Client: Which surface of the target does this binder cover?

Consultant: The target is a BFN domain-containing protein, and the site spans strands near its N-terminus and a stretch of helices and loops near its C-terminus. Nothing here is measured in a lab: the structures are predicted, and each effect is judged by how a model rates the interface.

Client: The target sequence is: MLIEMKVEGLLFDPRSGMYILLLQQVDGEETLPIWIGKPEADSIALALGKVLTPRPLTHDLIKNILDELEVRITKVVITDLIDNTYYALIYTHDGIREKTIDSRPSDAVAIALRVQAPIFVEEGIFELRKADELEEWLKNLKPEDFGNIM

The starting minibinder, 71 residues long, is: MIKRFDTWEEALQGWDDWVEEHGDDGVDVLIYETPEGEFYLVVFPREWYRNPDAFKFRLLKILKEWIRRNQ

In silico complex, binder last:
Amino acid sequence: MLIEMKVEGLLFDPRSGMYILLLQQVDGEETLPIWIGKPEADSIALALGKVLTPRPLTHDLIKNILDELEVRITKVVITDLIDNTYYALIYTHDGIREKTIDSRPSDAVAIALRVQAPIFVEEGIFELRKADELEEWLKNLKPEDFGNIM
Amino acid sequence: MIKRFDTWEEALQGWDDWVEEHGDDGVDVLIYETPEGEFYLVVFPREWYRNPDAFKFRLLKILKEWIRRNQ
Repeated sequence: MLIEMKVEGLLFDPRSGMYILLLQQVDGEETLPIWIGKPEADSIALALGKVLTPRPLTHDLIKNILDELEVRITKVVITDLIDNTYYALIYTHDGIREKTIDSRPSDAVAIALRVQAPIFVEEGIFELRKADELEEWLKNLKPEDFGNIM
Repeated sequence: MIKRFDTWEEALQGWDDWVEEHGDDGVDVLIYETPEGEFYLVVFPREWYRNPDAFKFRLLKILKEWIRRNQ
């Protein structure tokens, strides 16, 4: 079962250099944090702000290529979590049939935002995520990472 | 401390300014960029995390409520 998600924002820790993409269930309580790289975080931020750059960046170019080939992106789906790596599929349609393209979640989201395609997560990821990811997340989150205002 | 900035560069400068004035011992820091392109610098004491559950999710919920109330 696919769960529709939206980008809730990006977190950055300037001391560690880590970027986290935050996805939030539309009309629900599930949240999915995904560690991503700086270039992908920057690309997502530009798409969220609808910033027009003088020259197309990589994700813009990908969109332009698909537009020129008359291929539409219908949705993106975060499908699996295997060995702490998230997998995603970009669903495309060329007017005749549907195909899928393997992608990192960060790239899939960056492109989805540019073409205004819906973002989904397979429901089973929340089961796997909570069982293993929460425990590892808690072990790796330093208690000092969060708190109230001084 | 939670402080809003219009740009990424200003938020980073805010952290540098904090460190210059207060040092960075005993605190941690996050910058949150909203989907609307606002930047929030959040500086907090390391020892405030007593609960290992979902620190990030709890912080995000608190931060969004703070933003909502201070708009």

What does Val29Ala/Lys56Ala do to the binder?

Consultant: Predicted affinity increases greatly. The start has no reliable docking position, whereas this mutant settles with Ala29 grazing target Asp13 and Pro14, and Ala56 grazing target Leu11 and Ile20. Removing a long, charged side chain beside hydrophobic residues may help, though neither mutation is tested alone. This becomes the parent, the design that further mutations build on.

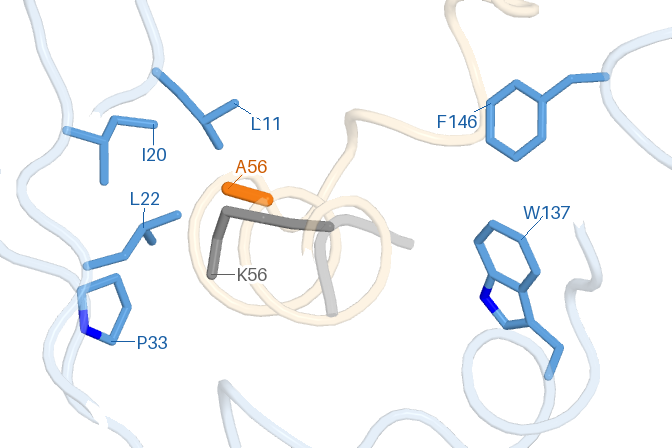
Lys56Ala near target Leu11, Ile20 and Pro33, with the old side chain gray, the new one orange and target residues blue. These views use one predicted model apiece and draw its polar contacts as dashes; a bond that most other predictions lack is treated as absent in the text.

Client: And Trp48Asn/Ala54Tyr?

Consultant: It scores far below the parent. Binder Trp48 lies against target Trp137, Leu141, Asp145 and Phe146, while Ala54 just reaches target Leu138. The mutant cannot be placed reliably, perhaps because asparagine cannot cover that mostly hydrophobic patch, or because tyrosine crowds its neighbors.

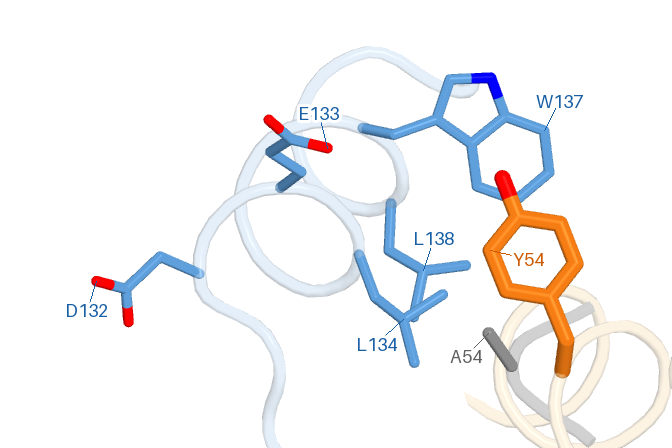
Ala54Tyr beside target Leu134, Trp137 and Leu138.

Client: How about Trp8Leu/His22Gln?

Consultant: The modelled interaction gets much stronger, and both first-helix mutations join the parent. Trp8 rests on target Phe12, whereas Leu8 only brushes Phe12 and Tyr19; Gln22 loses histidine's faint contact with target Met150. Binder Pro35 gains target Gly9, and binder Tyr49 leaves target Asp13. Less bulk may let the binder seat better, but the two effects cannot be separated.

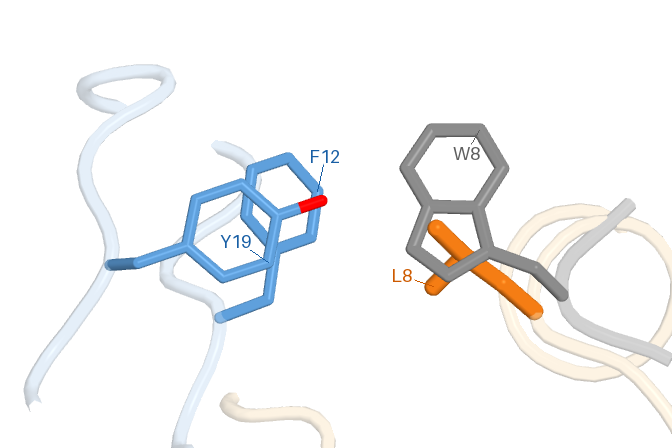
Trp8Leu beside target Phe12 and Tyr19.

Client: What happens with Trp66Asp?

Consultant: Predicted affinity decreases sharply. Trp66, in the third helix, covers target Pro143, while aspartate finds no lasting partner. The binder shifts, gaining contacts with target Leu11 and Ile20, but its Met1 and Ile2 lose target Phe146. The broad ring against proline probably helps hold the parent in position.

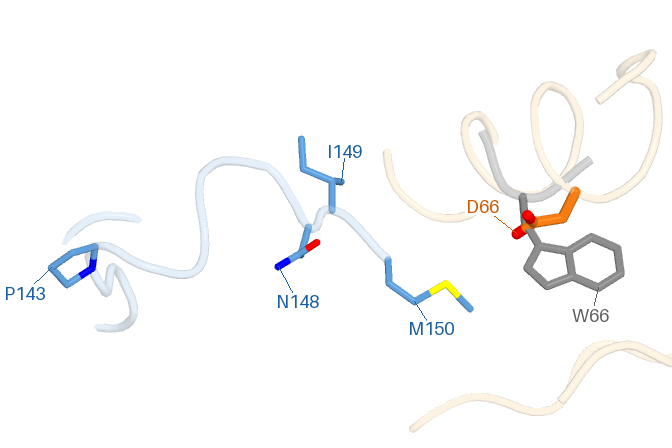
Trp66Asp with target Pro143, Ile149 and Met150.

Client: And Ile2Tyr/Trp66Ser?

Consultant: The calculation strongly disfavors it. In the parent, Ile2 contacts target Phe146 and Trp66 contacts target Pro143; the mutant has no dependable binding arrangement. Losing the tryptophan may again be costly, though tyrosine could contribute.

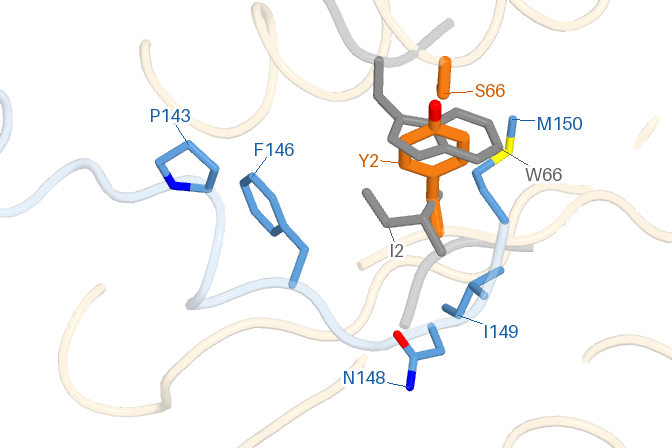
Ile2Tyr/Trp66Ser near target Pro143 and Phe146.

Client: What about Ala29Asn/Pro35Phe?

Consultant: This pair scores far below the parent. Asn29 meets target Pro14, while loop position 35 trades target Glu8 and Gly9 for Leu48. Binder Tyr32 loses its hydrogen bond to target Glu8's backbone and its packing against target Leu22. The larger side chains may displace the binder's second strand.

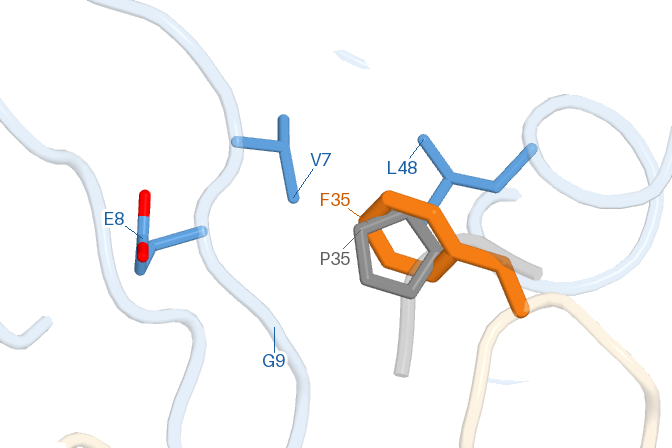
Pro35Phe with target Glu8, Gly9 and Leu48.

Client: How does Asp28His/Arg58Asn fare?

Consultant: Predicted affinity is about unchanged, so the parent stays. Asp28's salt bridge to target Arg15 gives way to glancing contacts. Arg58 hydrogen-bonds to the backbone of target Leu138 and Leu141, whereas asparagine simply rests on Leu138. These polar links may add little overall, since water competes for them.

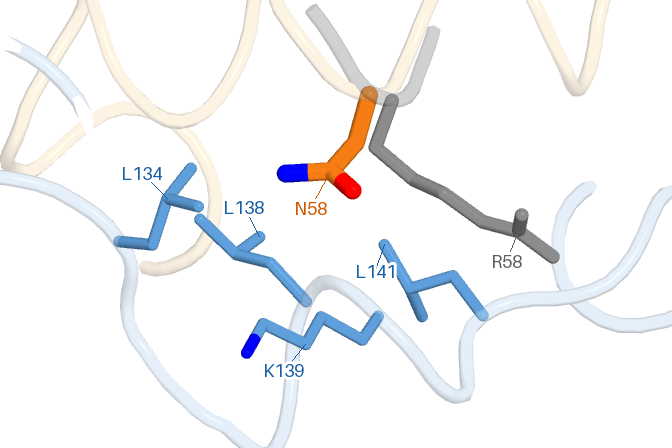
Arg58Asn near target Leu138, Lys139 and Leu141.

Client: And Leu63Phe?

Consultant: It is computed to be very unfavorable. Leu63, in the third helix, only skims target Leu11. Phenylalanine reaches target Phe146, but binder Phe44 loses that same residue, and binder Leu59 loses target Leu11. The ring seems to make its contact at its neighbors' expense.

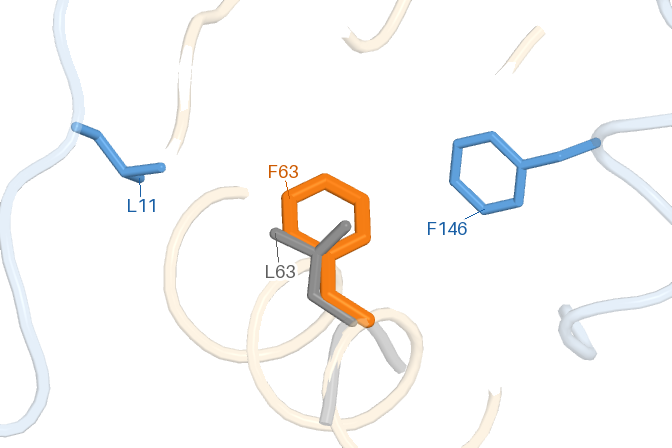
Leu63Phe with target Leu11 and Phe146.

Client: What of Ile62Met, next door?

Consultant: The modelled interaction gets weaker. Both side chains touch target Pro143 and Phe146, but methionine exchanges target Leu141 for Lys142. Compact, branched isoleucine probably fits this hydrophobic spot better than a longer side chain.

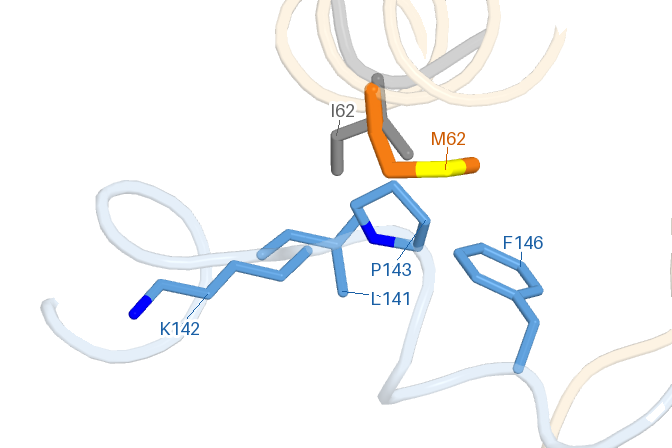
Ile62Met among target Leu141, Lys142, Pro143 and Phe146.

Client: What does Glu33Met/Trp66Glu do?

Consultant: It scores about level with the parent and is not kept. Met33 retains the backbone hydrogen bond with target Leu10 and adds packing against Leu10 and Tyr19. Glu66 hardly reaches target Pro143. A gain at 33 might offset a loss at 66, or glutamate may be better tolerated there than aspartate.

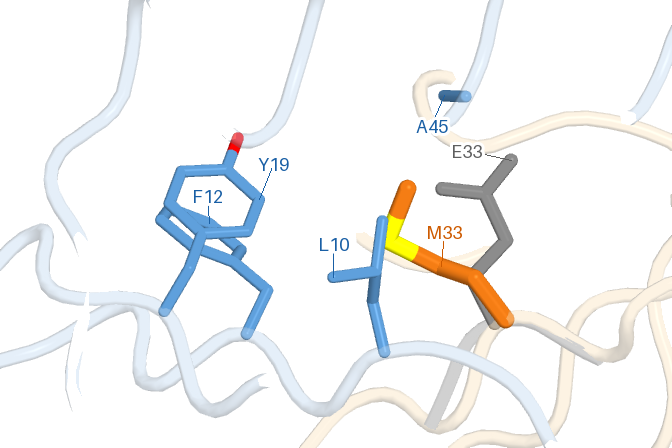
Glu33Met near target Leu10, Phe12 and Tyr19.

Client: And Trp48Ile/Leu59Met?

Consultant: There is a large decrease in predicted affinity. Ile48 keeps target Trp137 and Leu141 but lacks tryptophan's reach to Asp145 and Phe146. Met59 keeps target Phe146 but loses Leu11. Both mutations thin the hydrophobic packing, so either could be responsible.

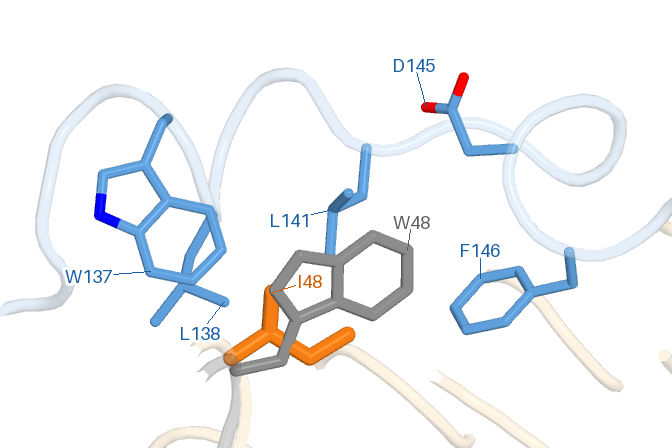
Trp48Ile with target Trp137, Leu141, Asp145 and Phe146.

Client: How about Leu8Ile/Ile62Trp?

Consultant: The calculation disfavors it. Ile8 sits more firmly on target Phe12, and Trp62 adds target Leu138. However, binder Arg58 loses its hydrogen bond to target Leu141, and binder Leu59 loses target Leu11. Extra bulk at 62 may disturb the surrounding fit, although its effect is not isolated.

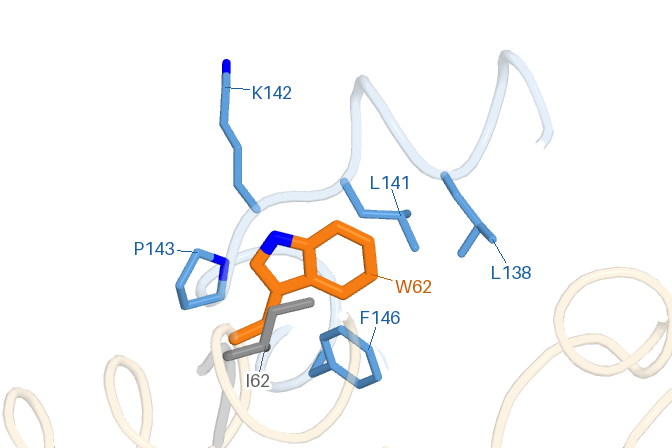
Ile62Trp among target Leu138, Leu141, Pro143 and Phe146.

Client: What happens with Ile31Met?

Consultant: Predicted affinity decreases. This second-strand position keeps its backbone hydrogen bond and packing with target Phe12 and adds Pro14, while binder Ala56 loses target Pro33. The contacts offer no clear explanation; isoleucine's preference for strands may matter.

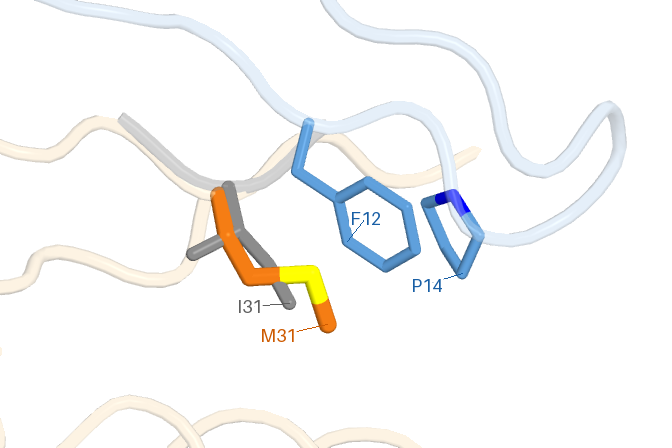
Ile31Met beside target Phe12 and Pro14.

Client: And Ala29Gly/Glu65Arg?

Consultant: The modelled interaction gets much weaker. Gly29 loses alanine's light touch on target Phe12, and position 65 contacts target Pro143 either way. Binder Asp24 even gains a salt bridge to target Arg15, so contacts explain little. Glycine might loosen the strand, or the charge reversal might be costly.

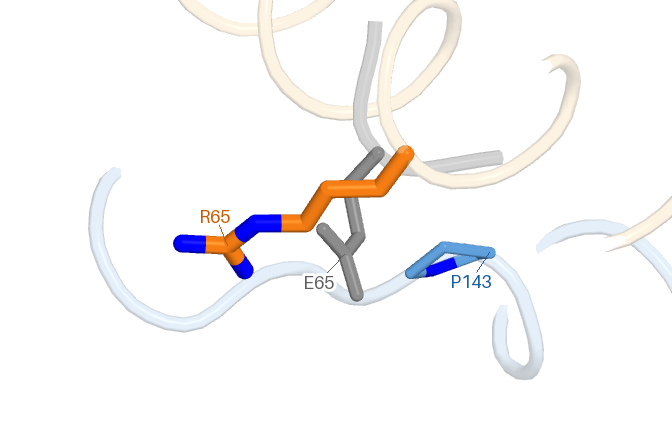
Glu65Arg beside target Pro143.

Client: What about Leu8Tyr/Tyr32Ile?

Consultant: That mutant scores far below the parent. Tyr32 hydrogen-bonds to the backbone of target Glu8 and lies across Gly9, Leu11 and Leu22, whereas the mutant has no trustworthy placement. Isoleucine lacks both the ring and the hydroxyl, and tyrosine at 8 restores bulk near target Phe12. Either could unseat the binder.

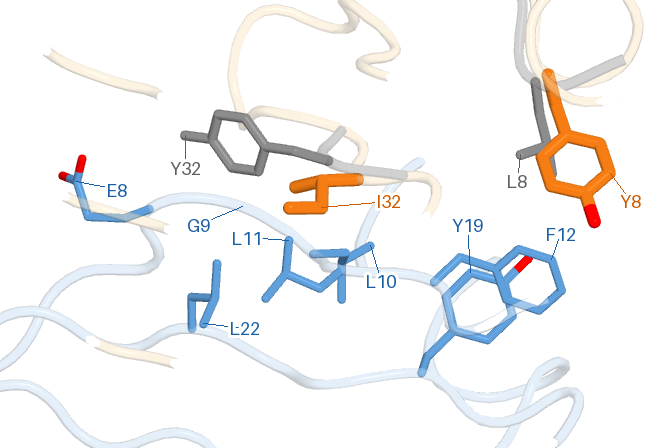
Leu8Tyr/Tyr32Ile laid onto the parent's pose, with target Glu8, Leu11, Phe12, Tyr19 and Leu22.

Client: And Phe57Val?

Consultant: Predicted affinity increases, and the mutation is kept. Phe57, in the third helix, contacts target Thr31 and Arg129; valine contacts Thr31 and Pro33. Binder Asp53 also gains target Pro33 as Ala56 loses it, and binder Val43 gains target Ile149. The smaller side chain may let the helix settle more comfortably.

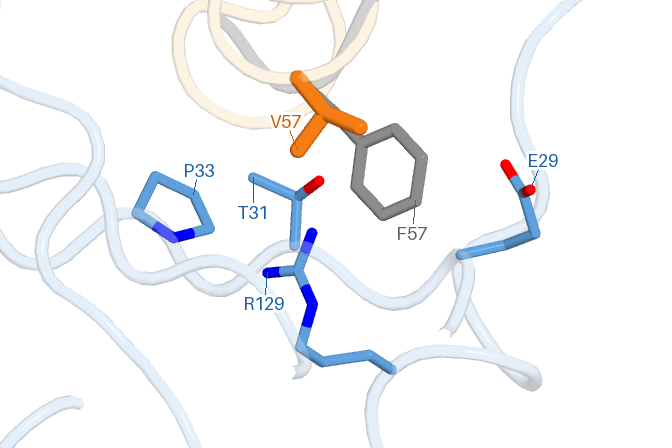
Phe57Val with target Glu29, Thr31, Pro33 and Arg129.

Client: Which design comes out best overall?

Consultant: The one carrying Trp8Leu/His22Gln/Val29Ala/Lys56Ala/Phe57Val. It scores far above the start and has a confidently predicted interface. Its sequence is: MIKRFDTLEEALQGWDDWVEEQGDDGVDALIYETPEGEFYLVVFPREWYRNPDAFAVRLLKILKEWIRRNQ

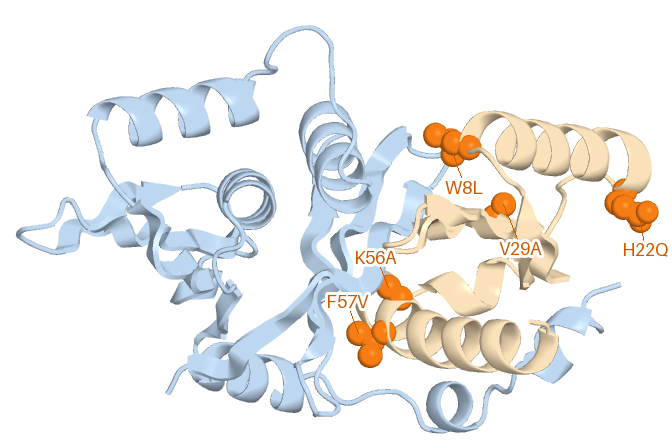
The final complex, with the target pale blue, the binder pale orange and side chains that differ from the start as orange spheres.

Client: So what does this target want from a binder?

Consultant: The predictions favor a paired strand and a closely fitted hydrophobic patch. Binder residues 31 and 33 make backbone hydrogen bonds with target Phe12 and Leu10. Isoleucine is preferred to methionine at 31, and Tyr32 supplies both a ring and a hydrogen bond. Binder Trp48, Leu59 and Ile62 gather around target Phe146, while Trp66 covers target Pro143. Single mutations support Ile31, Ile62, Leu63 and Trp66; the case for Tyr32, Trp48 and Leu59 rests on pairs.

Around these, the calculation favors modest side chains: valine at 57 and, on paired evidence, alanine at 29 and 56 and leucine at 8. The polar contacts at 28 and 58 appear replaceable. It disfavors aspartate at 66, the pairs that remove the rings at 32 or 48, and longer or bulkier residues at 31, 62 and 63, even when they make new contacts.